# Designing a minibinder against a Martelella lysozyme inhibitor domain

The target is a C-type lysozyme inhibitor domain-containing protein from Martelella.

Target sequence: MRAKYRMLAVAATMGLGAVQPALASTIEITLPGETEVGDIDATYDCGDFTLEAHYINSGDVSLATLAWQEQFAVASEVISGSGARYAAGPYIWWVKGDTATLYDSFKGPDDPGIACKTTTP

Starting binder: MPKIIIKLPEDAPDIVISFPKKGGENIAKQIIEEAKEGKFKILRAYIEDDPEYGGELFVFEIEPKKENQ

In silico complex, binder last:
Amino acid sequence: MRAKYRMLAVAATMGLGAVQPALASTIEITLPGETEVGDIDATYDCGDFTLEAHYINSGDVSLATLAWQEQFAVASEVISGSGARYAAGPYIWWVKGDTATLYDSFKGPDDPGIACKTTTP
Amino acid sequence: MPKIIIKLPEDAPDIVISFPKKGGENIAKQIIEEAKEGKFKILRAYIEDDPEYGGELFVFEIEPKKENQ
Repeated sequence: MRAKYRMLAVAATMGLGAVQPALASTIEITLPGETEVGDIDATYDCGDFTLEAHYINSGDVSLATLAWQEQFAVASEVISGSGARYAAGPYIWWVKGDTATLYDSFKGPDDPGIACKTTTP
Repeated sequence: MPKIIIKLPEDAPDIVISFPKKGGENIAKQIIEEAKEGKFKILRAYIEDDPEYGGELFVFEIEPKKENQ
């Protein structure tokens, strides 16, 4: 069943201008200067779940927003020996090429992390 | 001036945001001001050391604004 269009001609009149994404809050960060903002979306297969990553770069600011299993985090890139390591409170998202590992530091120092592989071409 | 806009999912219970303390003071102020405006609620705010390389991070744990409490 293709319910995407709802067969509802009314869908076009359901107040597209009246619908507020006010159900979703936002964070807005204004950066100084005229630095351009670049962004890239990537989807990862983590086995039992999918992780959606959105990488945002502007000047010295490198962020990754991570959405998985009803969780959401905004991580910043930190120093690493290899790859790109992002930190958000208890979470570490460590990207190496087309793979990444999600760590939760509250699981303890022996946490092997969850191995993920990008499905984005 | 460039803006980074991050949409917070309404169904996430707690959201963690981290960024470097060095150079991030203006970002921290903006997050605090947006919480005061009612865009979201700050549950906890603290500074954490990067466990591997020793830098400091601002950390905010926030709750997205919901239609009913």

All structures and outcomes here come from computational prediction, and none has been confirmed by experiment.

## The interface rim and the binder's strands

What does D14H, in a loop just before the binder's second strand, do to the starting design?

Result: The design comes out behind in the prediction. Binder Asp14 grazes target Gln71 and Phe72, while His14 grazes only Phe72. Elsewhere, binder Tyr53 loses its packing against target Arg85, and binder Glu67 leaves target Leu23. The small local change does not explain the outcome. Mutations are kept only when a design beats the best so far, the incumbent, so the starting design stays.

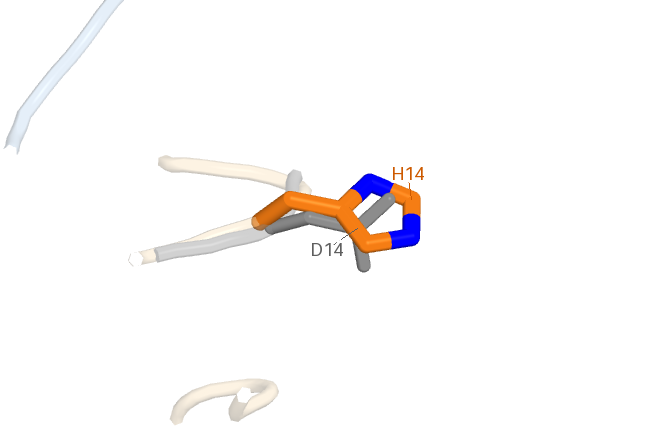
D14H is shown with the old side chain in gray and the new one in orange; target residues, blue in the close-ups, are too distant to appear here. Throughout, dashed lines are the polar contacts of just the one model drawn; the text follows the consensus of the predictions, so the two can differ.

How does N26T, in the binder's helix, compare with the incumbent?

Result: The modelled interaction gets weaker. Binder Asn26 lightly touches target Thr30, whereas Thr26 has no stable contact with the target. Binder Lys3 now lies against target Glu28, and binder Glu34 brings its negative charge close to that same acid. Repulsion may contribute, as may the poor fit of a beta-branched side chain in a helix.

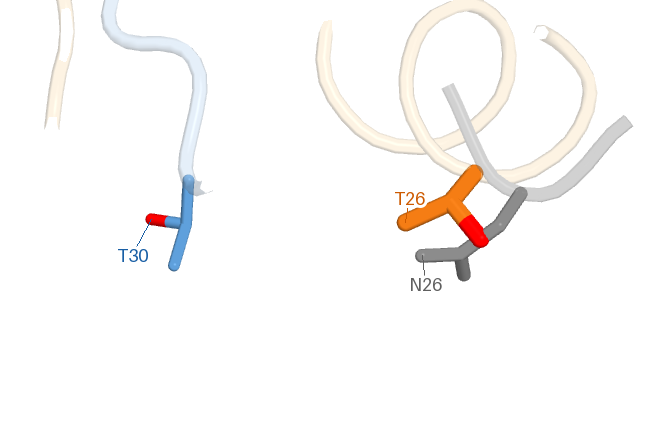
N26T is shown beside target Thr30.

What happens when K3L in the first strand is combined with S18Q and F19G in the second?

Result: This design underperforms badly in silico, and no reliable bound arrangement emerges. In the incumbent, binder Lys3 rests on target Thr30 and binder Phe19 brushes target Ser76. Binder Ser18 pairs its backbone with target Val74, fits against Ala88 and hydrogen-bonds to the Gly89 backbone. Glutamine may be too long for that spot, and glycine may loosen the strand, but the effects cannot be separated.

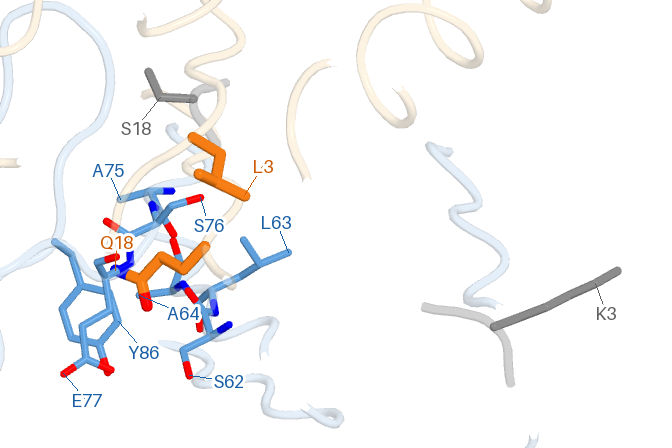
S18Q and K3L are overlaid on the earlier pose, with target residues including Leu63, Ala75, Ser76 and Tyr86.

How does the binder fare with Y53F in a loop and V59F in its fourth strand?

Result: The pair is expected to reduce affinity. Binder Tyr53 lies against target Ile79, Ser80 and Arg85 and hydrogen-bonds to the Gly81 backbone. Phe53, lacking the hydroxyl, contacts target Val78 instead. Binder Phe59 presses on target Gly89, which Val59 only skimmed. Binder Ser18 shifts its hydrogen bond from target Gly89 to Ala87 and leaves Ala88, while binder Val16 leaves target Pro90. Either the missing hydroxyl or the added bulk could be responsible.

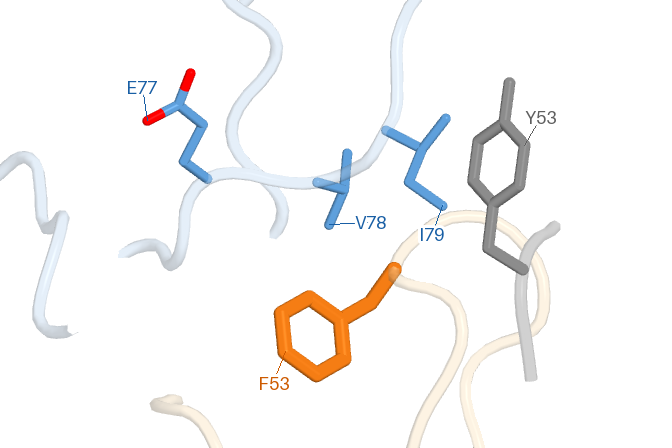
Y53F is shown with target Glu77, Val78 and Ile79.

What follows from the loop mutations D14F and E52N together with S18N in the second strand?

Result: The design falls far behind in the prediction, with no dependable placement on the target. Binder Asp14 had only glancing contacts, but Glu52 formed a salt bridge with target Arg85, which neutral asparagine cannot make. Binder Ser18 again gives way to a larger amide beside target Ala88 and Gly89. A need for a small residue there is plausible, though neither design isolates it.

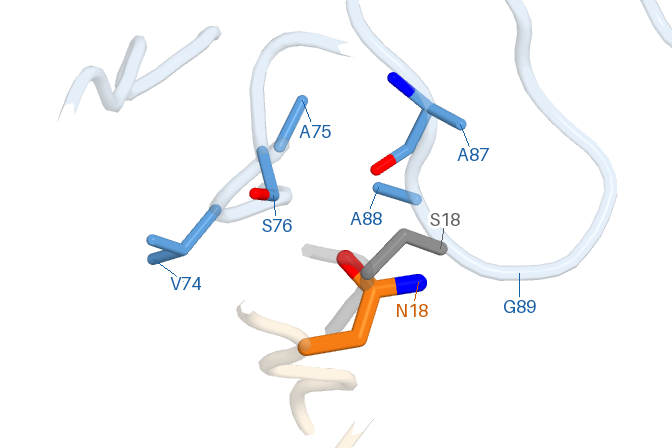
S18N is shown among target Val74, Ala75, Ser76, Ala87, Ala88 and Gly89.

## Along the target's strand from Ser25 to Pro32

What is the effect of L8A, in the loop after the binder's first strand?

Result: The modelled interaction gets much weaker. Binder Leu8 nestles against target Ser25 and Ile27. Ala8 keeps the backbone hydrogen bond to Ser25 but loses that packing, touching target Phe72 instead. Binder Ile4, Ile5 and Val16 also lose contact with target Val37, Thr26 and Pro90, respectively. Since the backbone bond survives, the leucine side chain probably anchors this end of the strand.

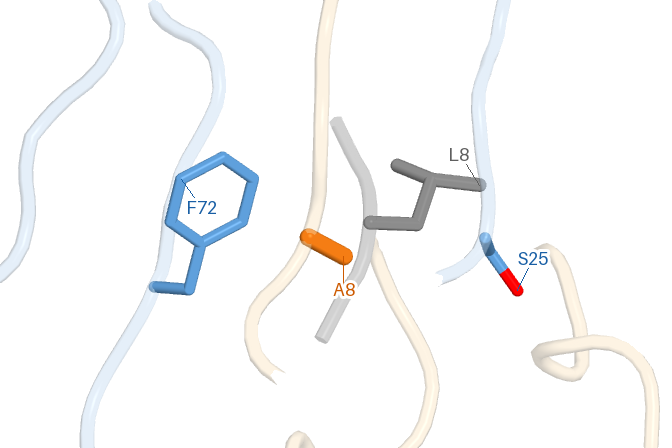
L8A is shown with target Ser25 and Phe72.

Where does I5T, within the first strand, leave the design?

Result: It underperforms the incumbent in silico. Binder Thr5 contacts target Thr26 just as Ile5 did. Some contacts appear elsewhere, including binder Ile4 with target Ile29, but binder Pro2 stops packing against target Leu31, and binder Tyr53 leaves target Ile79 and Ser80. Threonine preserves the branching that suits a strand while offering less nonpolar surface. That may matter, although the contacts give no clear explanation.

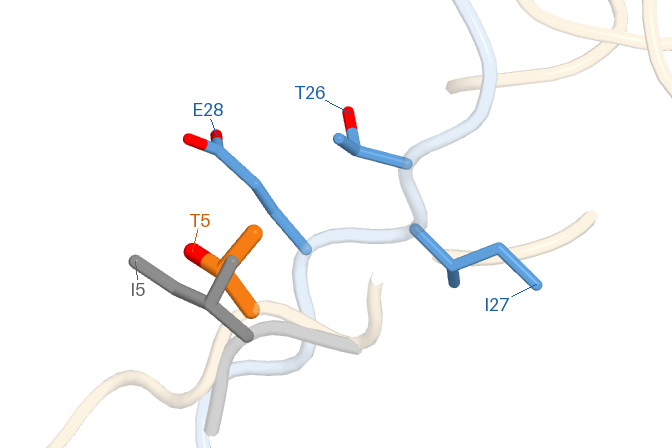
I5T is shown with target Thr26, Ile27 and Glu28.

How do M1N at the binder's N-terminus, K22E in a loop and E34Q in the helix perform together?

Result: The design comes out ahead in the prediction and becomes the incumbent, carrying all three mutations forward. Binder Asn1 retains the contact with target Thr30 but not Pro32, and binder position 22 has no lasting target contact in either form. Binder Gln34, like the glutamate it replaces, lies against target Glu28 and hydrogen-bonds to its backbone. Binder Lys39 gains a salt bridge to Glu28, while binder Glu67 leaves target Leu23. Removing a negative charge beside Glu28 is a reasonable explanation, but E34Q is never tested alone.

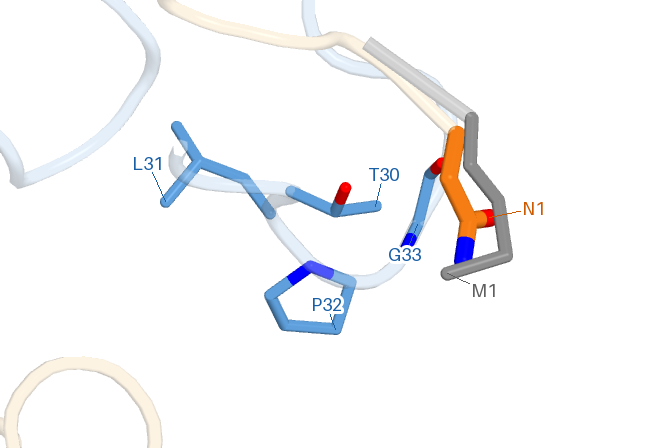
M1N is shown with target Thr30, Leu31, Pro32 and Gly33.

Starting from this new incumbent, what do P9K in a loop, I17F in the second strand and Q34A in the helix do?

Result: A large reduction in affinity is expected, and the binder cannot be placed with confidence. Binder Pro9 had rested on target Phe72, and binder Ile17 on target Ile27 and Val74. Lysine brings charge to this nonpolar patch, and phenylalanine may crowd it. Alanine cannot reproduce the side-chain hydrogen bond from binder Gln34 to target Glu28. Any of these could account for the loss.

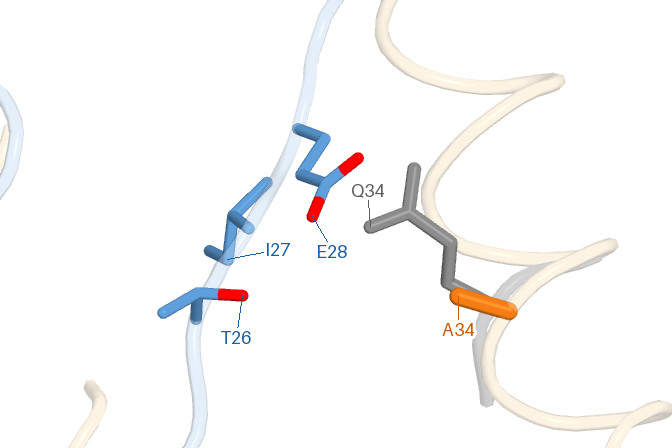
Q34A is overlaid on the earlier pose beside target Thr26, Ile27 and Glu28.

## The target's nonpolar face and its charged flanks

What comes of I15L in the second strand with L57F in the fourth?

Result: In silico, the design underperforms by a wide margin. Binder Leu15 still meets target Phe72, and binder Phe57 sits against target Val78, which Leu57 only grazed. Binder Tyr53 also reaches Val78. However, binder Ile17 loses target Ile27, binder Ser18 loses its hydrogen bond to target Gly89, and the bridge from binder Lys39 to target Glu28 breaks. The new shapes may shift the binder enough to disturb distant contacts.

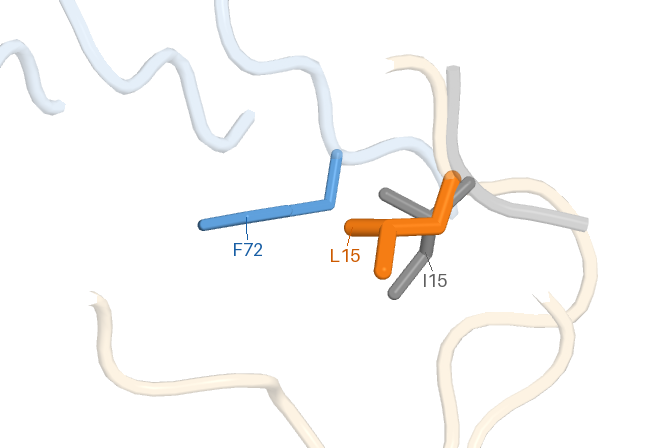
I15L is shown against target Phe72.

How does the prediction respond to F19T in the second strand plus the loop mutations K39S and E67V?

Result: The design comes out far behind, without a trustworthy model of the complex. In the incumbent, binder Phe19 only brushes target Ser76, and binder Glu67 has no consistent partner. Binder Lys39 hydrogen-bonds to target Ser25 and Thr26 and bridges to Glu28. Serine lacks lysine's reach and charge, which makes K39S a suspect, though losing the large Phe19 ring could also destabilize the binder's fold.

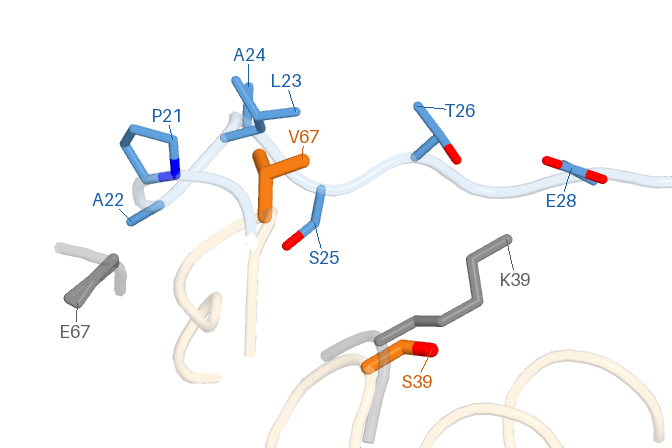
K39S and E67V are overlaid on the earlier pose, with target Pro21 through Thr26 and Glu28.

What about the loop mutations K39Y and Y53I, combined with D50Q in the third strand?

Result: The modelled interaction weakens. Binder Tyr39 keeps none of lysine's links to target Ser25, Thr26 and Glu28, and binder Gln50 gives up aspartate's salt bridge with target Arg85. Binder Ile53 contacts target Val78 in place of Ile79, Ser80, Gly81 and Arg85. Binder Ser18 also loses a hydrogen bond to target Ser76, and binder Ile62 leaves target Ile27. Lost charge pairing on both flanks probably contributes.

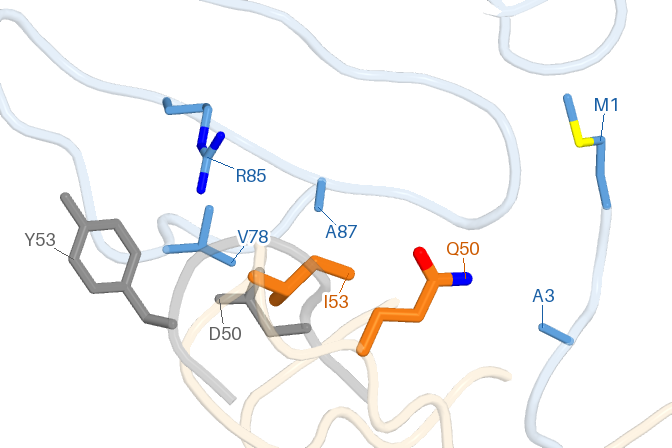
Y53I and D50Q are shown with target residues including Val78, Arg85 and Ala87.

How does a design with I6V in the first strand and E52N in a loop compare?

Result: It is expected to reduce affinity sharply. Binder Ile6 reaches target Thr65, Phe72 and Val74. Val6, one carbon smaller, reaches only Phe72, although its backbone still pairs with target Ile27. Binder Glu52 lies against target Arg85 and Trp94 in this incumbent, while Asn52 holds on to neither. Binder Ile4 also loses target Val37, and binder Ser18 its hydrogen bonding to target Ser76. An underfilled nonpolar patch is a likely factor, but E52N may share the blame.

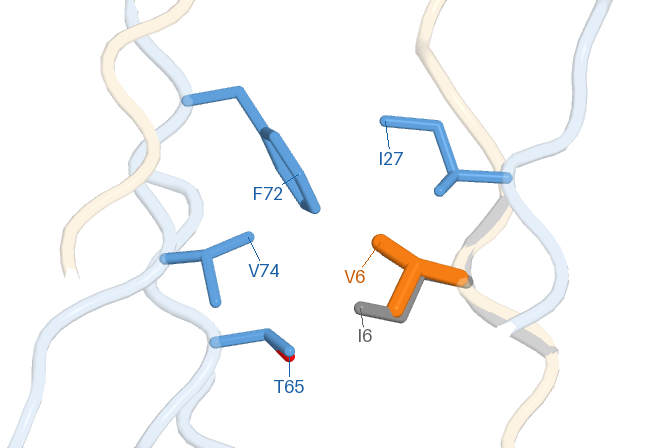
I6V is shown with target Ile27, Thr65, Phe72 and Val74.

## The loops flanking the binder's first strand

What does P2Y do, near the binder's N-terminus?

Result: The prediction puts this design far behind and finds no convincing bound position. Binder Pro2 forms a backbone hydrogen bond with target Leu31 and tucks against target Leu31, Glu34 and Thr35. Its compact, rigid ring probably suits this target loop. Tyrosine may be too bulky, or may leave the backbone too flexible.

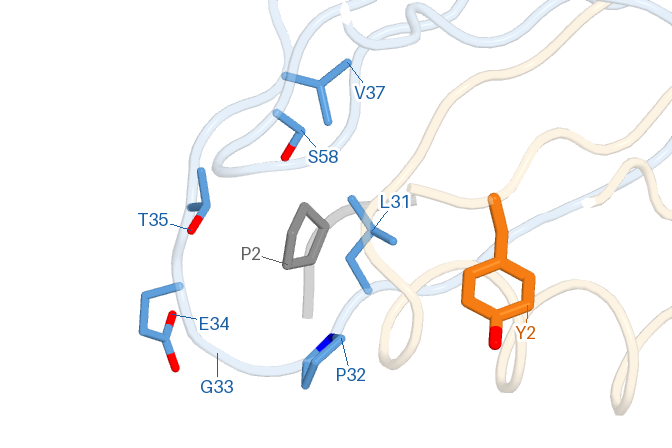
P2Y is overlaid on the earlier pose, with target Leu31 through Thr35, Val37 and Ser58.

What is the outcome of L8Q, at the other end of the first strand?

Result: The modelled interaction becomes far weaker. Binder Gln8 keeps its backbone bond and packing with target Ser25 and gains Phe72, but loses leucine's contacts with target Thr26 and Ile27. Despite new contacts near the binder's N-terminus, binder Ile4, Pro9 and Lys39 lose links to target Val37, Phe72 and Ser25, respectively. Both small alanine and polar glutamine lose target Ile27, suggesting that this position needs size and nonpolar character together.

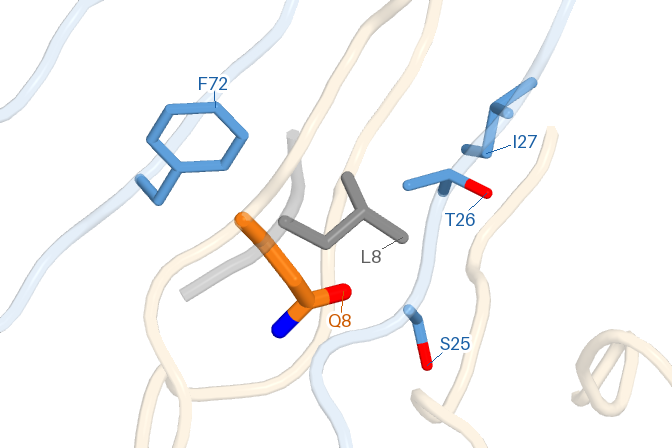
L8Q is shown with target Ser25, Thr26, Ile27 and Phe72.

How does D14H fare on the incumbent that carries M1N, K22E and E34Q?

Result: Here it outperforms the incumbent in silico and is kept. Binder Asp14 has no persistent target contact in this background, and His14 only skims target Phe72, so the contacts do little to explain the gain. The same mutation came out behind on the starting design. Its effect may depend on the surrounding sequence or reflect variability in the prediction.

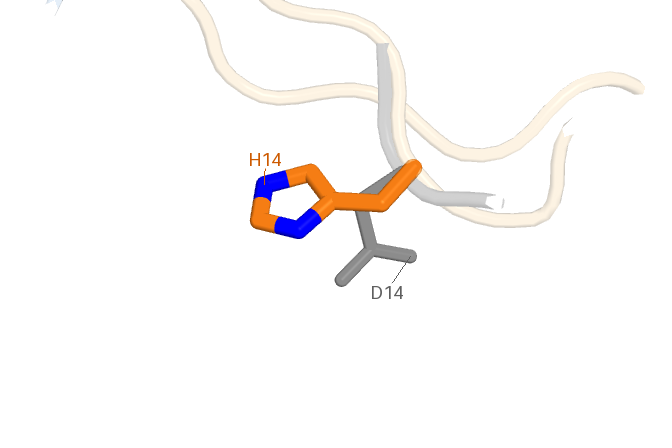
D14H is shown with no target residue near enough to be drawn.

With His14 in place, what do A12L in the same loop and I17L in the second strand bring?

Result: Together they are expected to enhance affinity, and both are kept. Binder Ala12 scarcely reaches target Glu70 and Phe72, whereas Leu12 settles against Glu70, Gln71 and Phe72. Binder Leu17 preserves isoleucine's contacts with target Ile27 and Val74, and nearby binder Phe19 now packs against target Ile29, Leu63 and Val74. Fuller coverage of the nonpolar face is the likely benefit, though neither mutation can be credited alone.

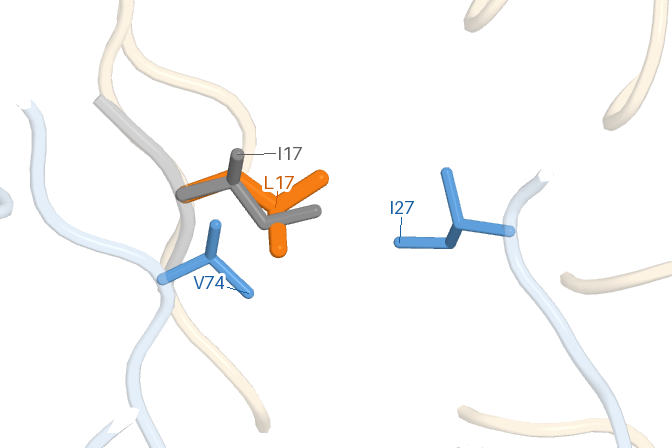
I17L is shown with target Ile27 and Val74.

## The whole interface

The best design overall carries M1N, A12L, D14H, I17L, K22E and E34Q. It comes out far ahead of the start in the prediction, and its interface is modelled with confidence.

Final binder: NPKIIIKLPEDLPHIVLSFPKEGGENIAKQIIEQAKEGKFKILRAYIEDDPEYGGELFVFEIEPKKENQ

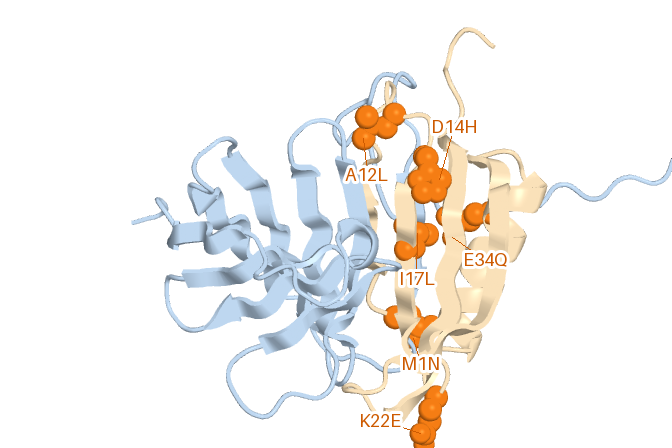
The final complex is shown with the target in pale blue, the binder in pale orange and side chains that differ from the start as orange spheres.

The predictions favor a binder that pairs its backbone with two target strands. Binder Pro2, Ile4, Ile6 and Leu8 hydrogen-bond to target Leu31, Ile29, Ile27 and Ser25, respectively, while binder Ser18 pairs with target Val74. Between these strands, the target's nonpolar face of Ile27, Ile29, Phe72 and Val74 is covered by aliphatic side chains at binder positions 6, 8, 12, 15 and 17, along with Phe19. Single mutations give the clearest support to a compact proline at position 2 and a large nonpolar leucine at 8, followed by isoleucine at 5.

Evidence for the polar contacts comes from combined mutations and is less certain. It favors a small serine at binder position 18, neutral Gln34 and positive Lys39 beside target Glu28, acids at binder positions 50 and 52 toward target Arg85, and tyrosine at 53 near target Ile79. The predictions argue against shrinking the nonpolar anchors or making them polar, adding bulk at binder positions 2 and 18, and removing the charged partners of target Glu28 and Arg85.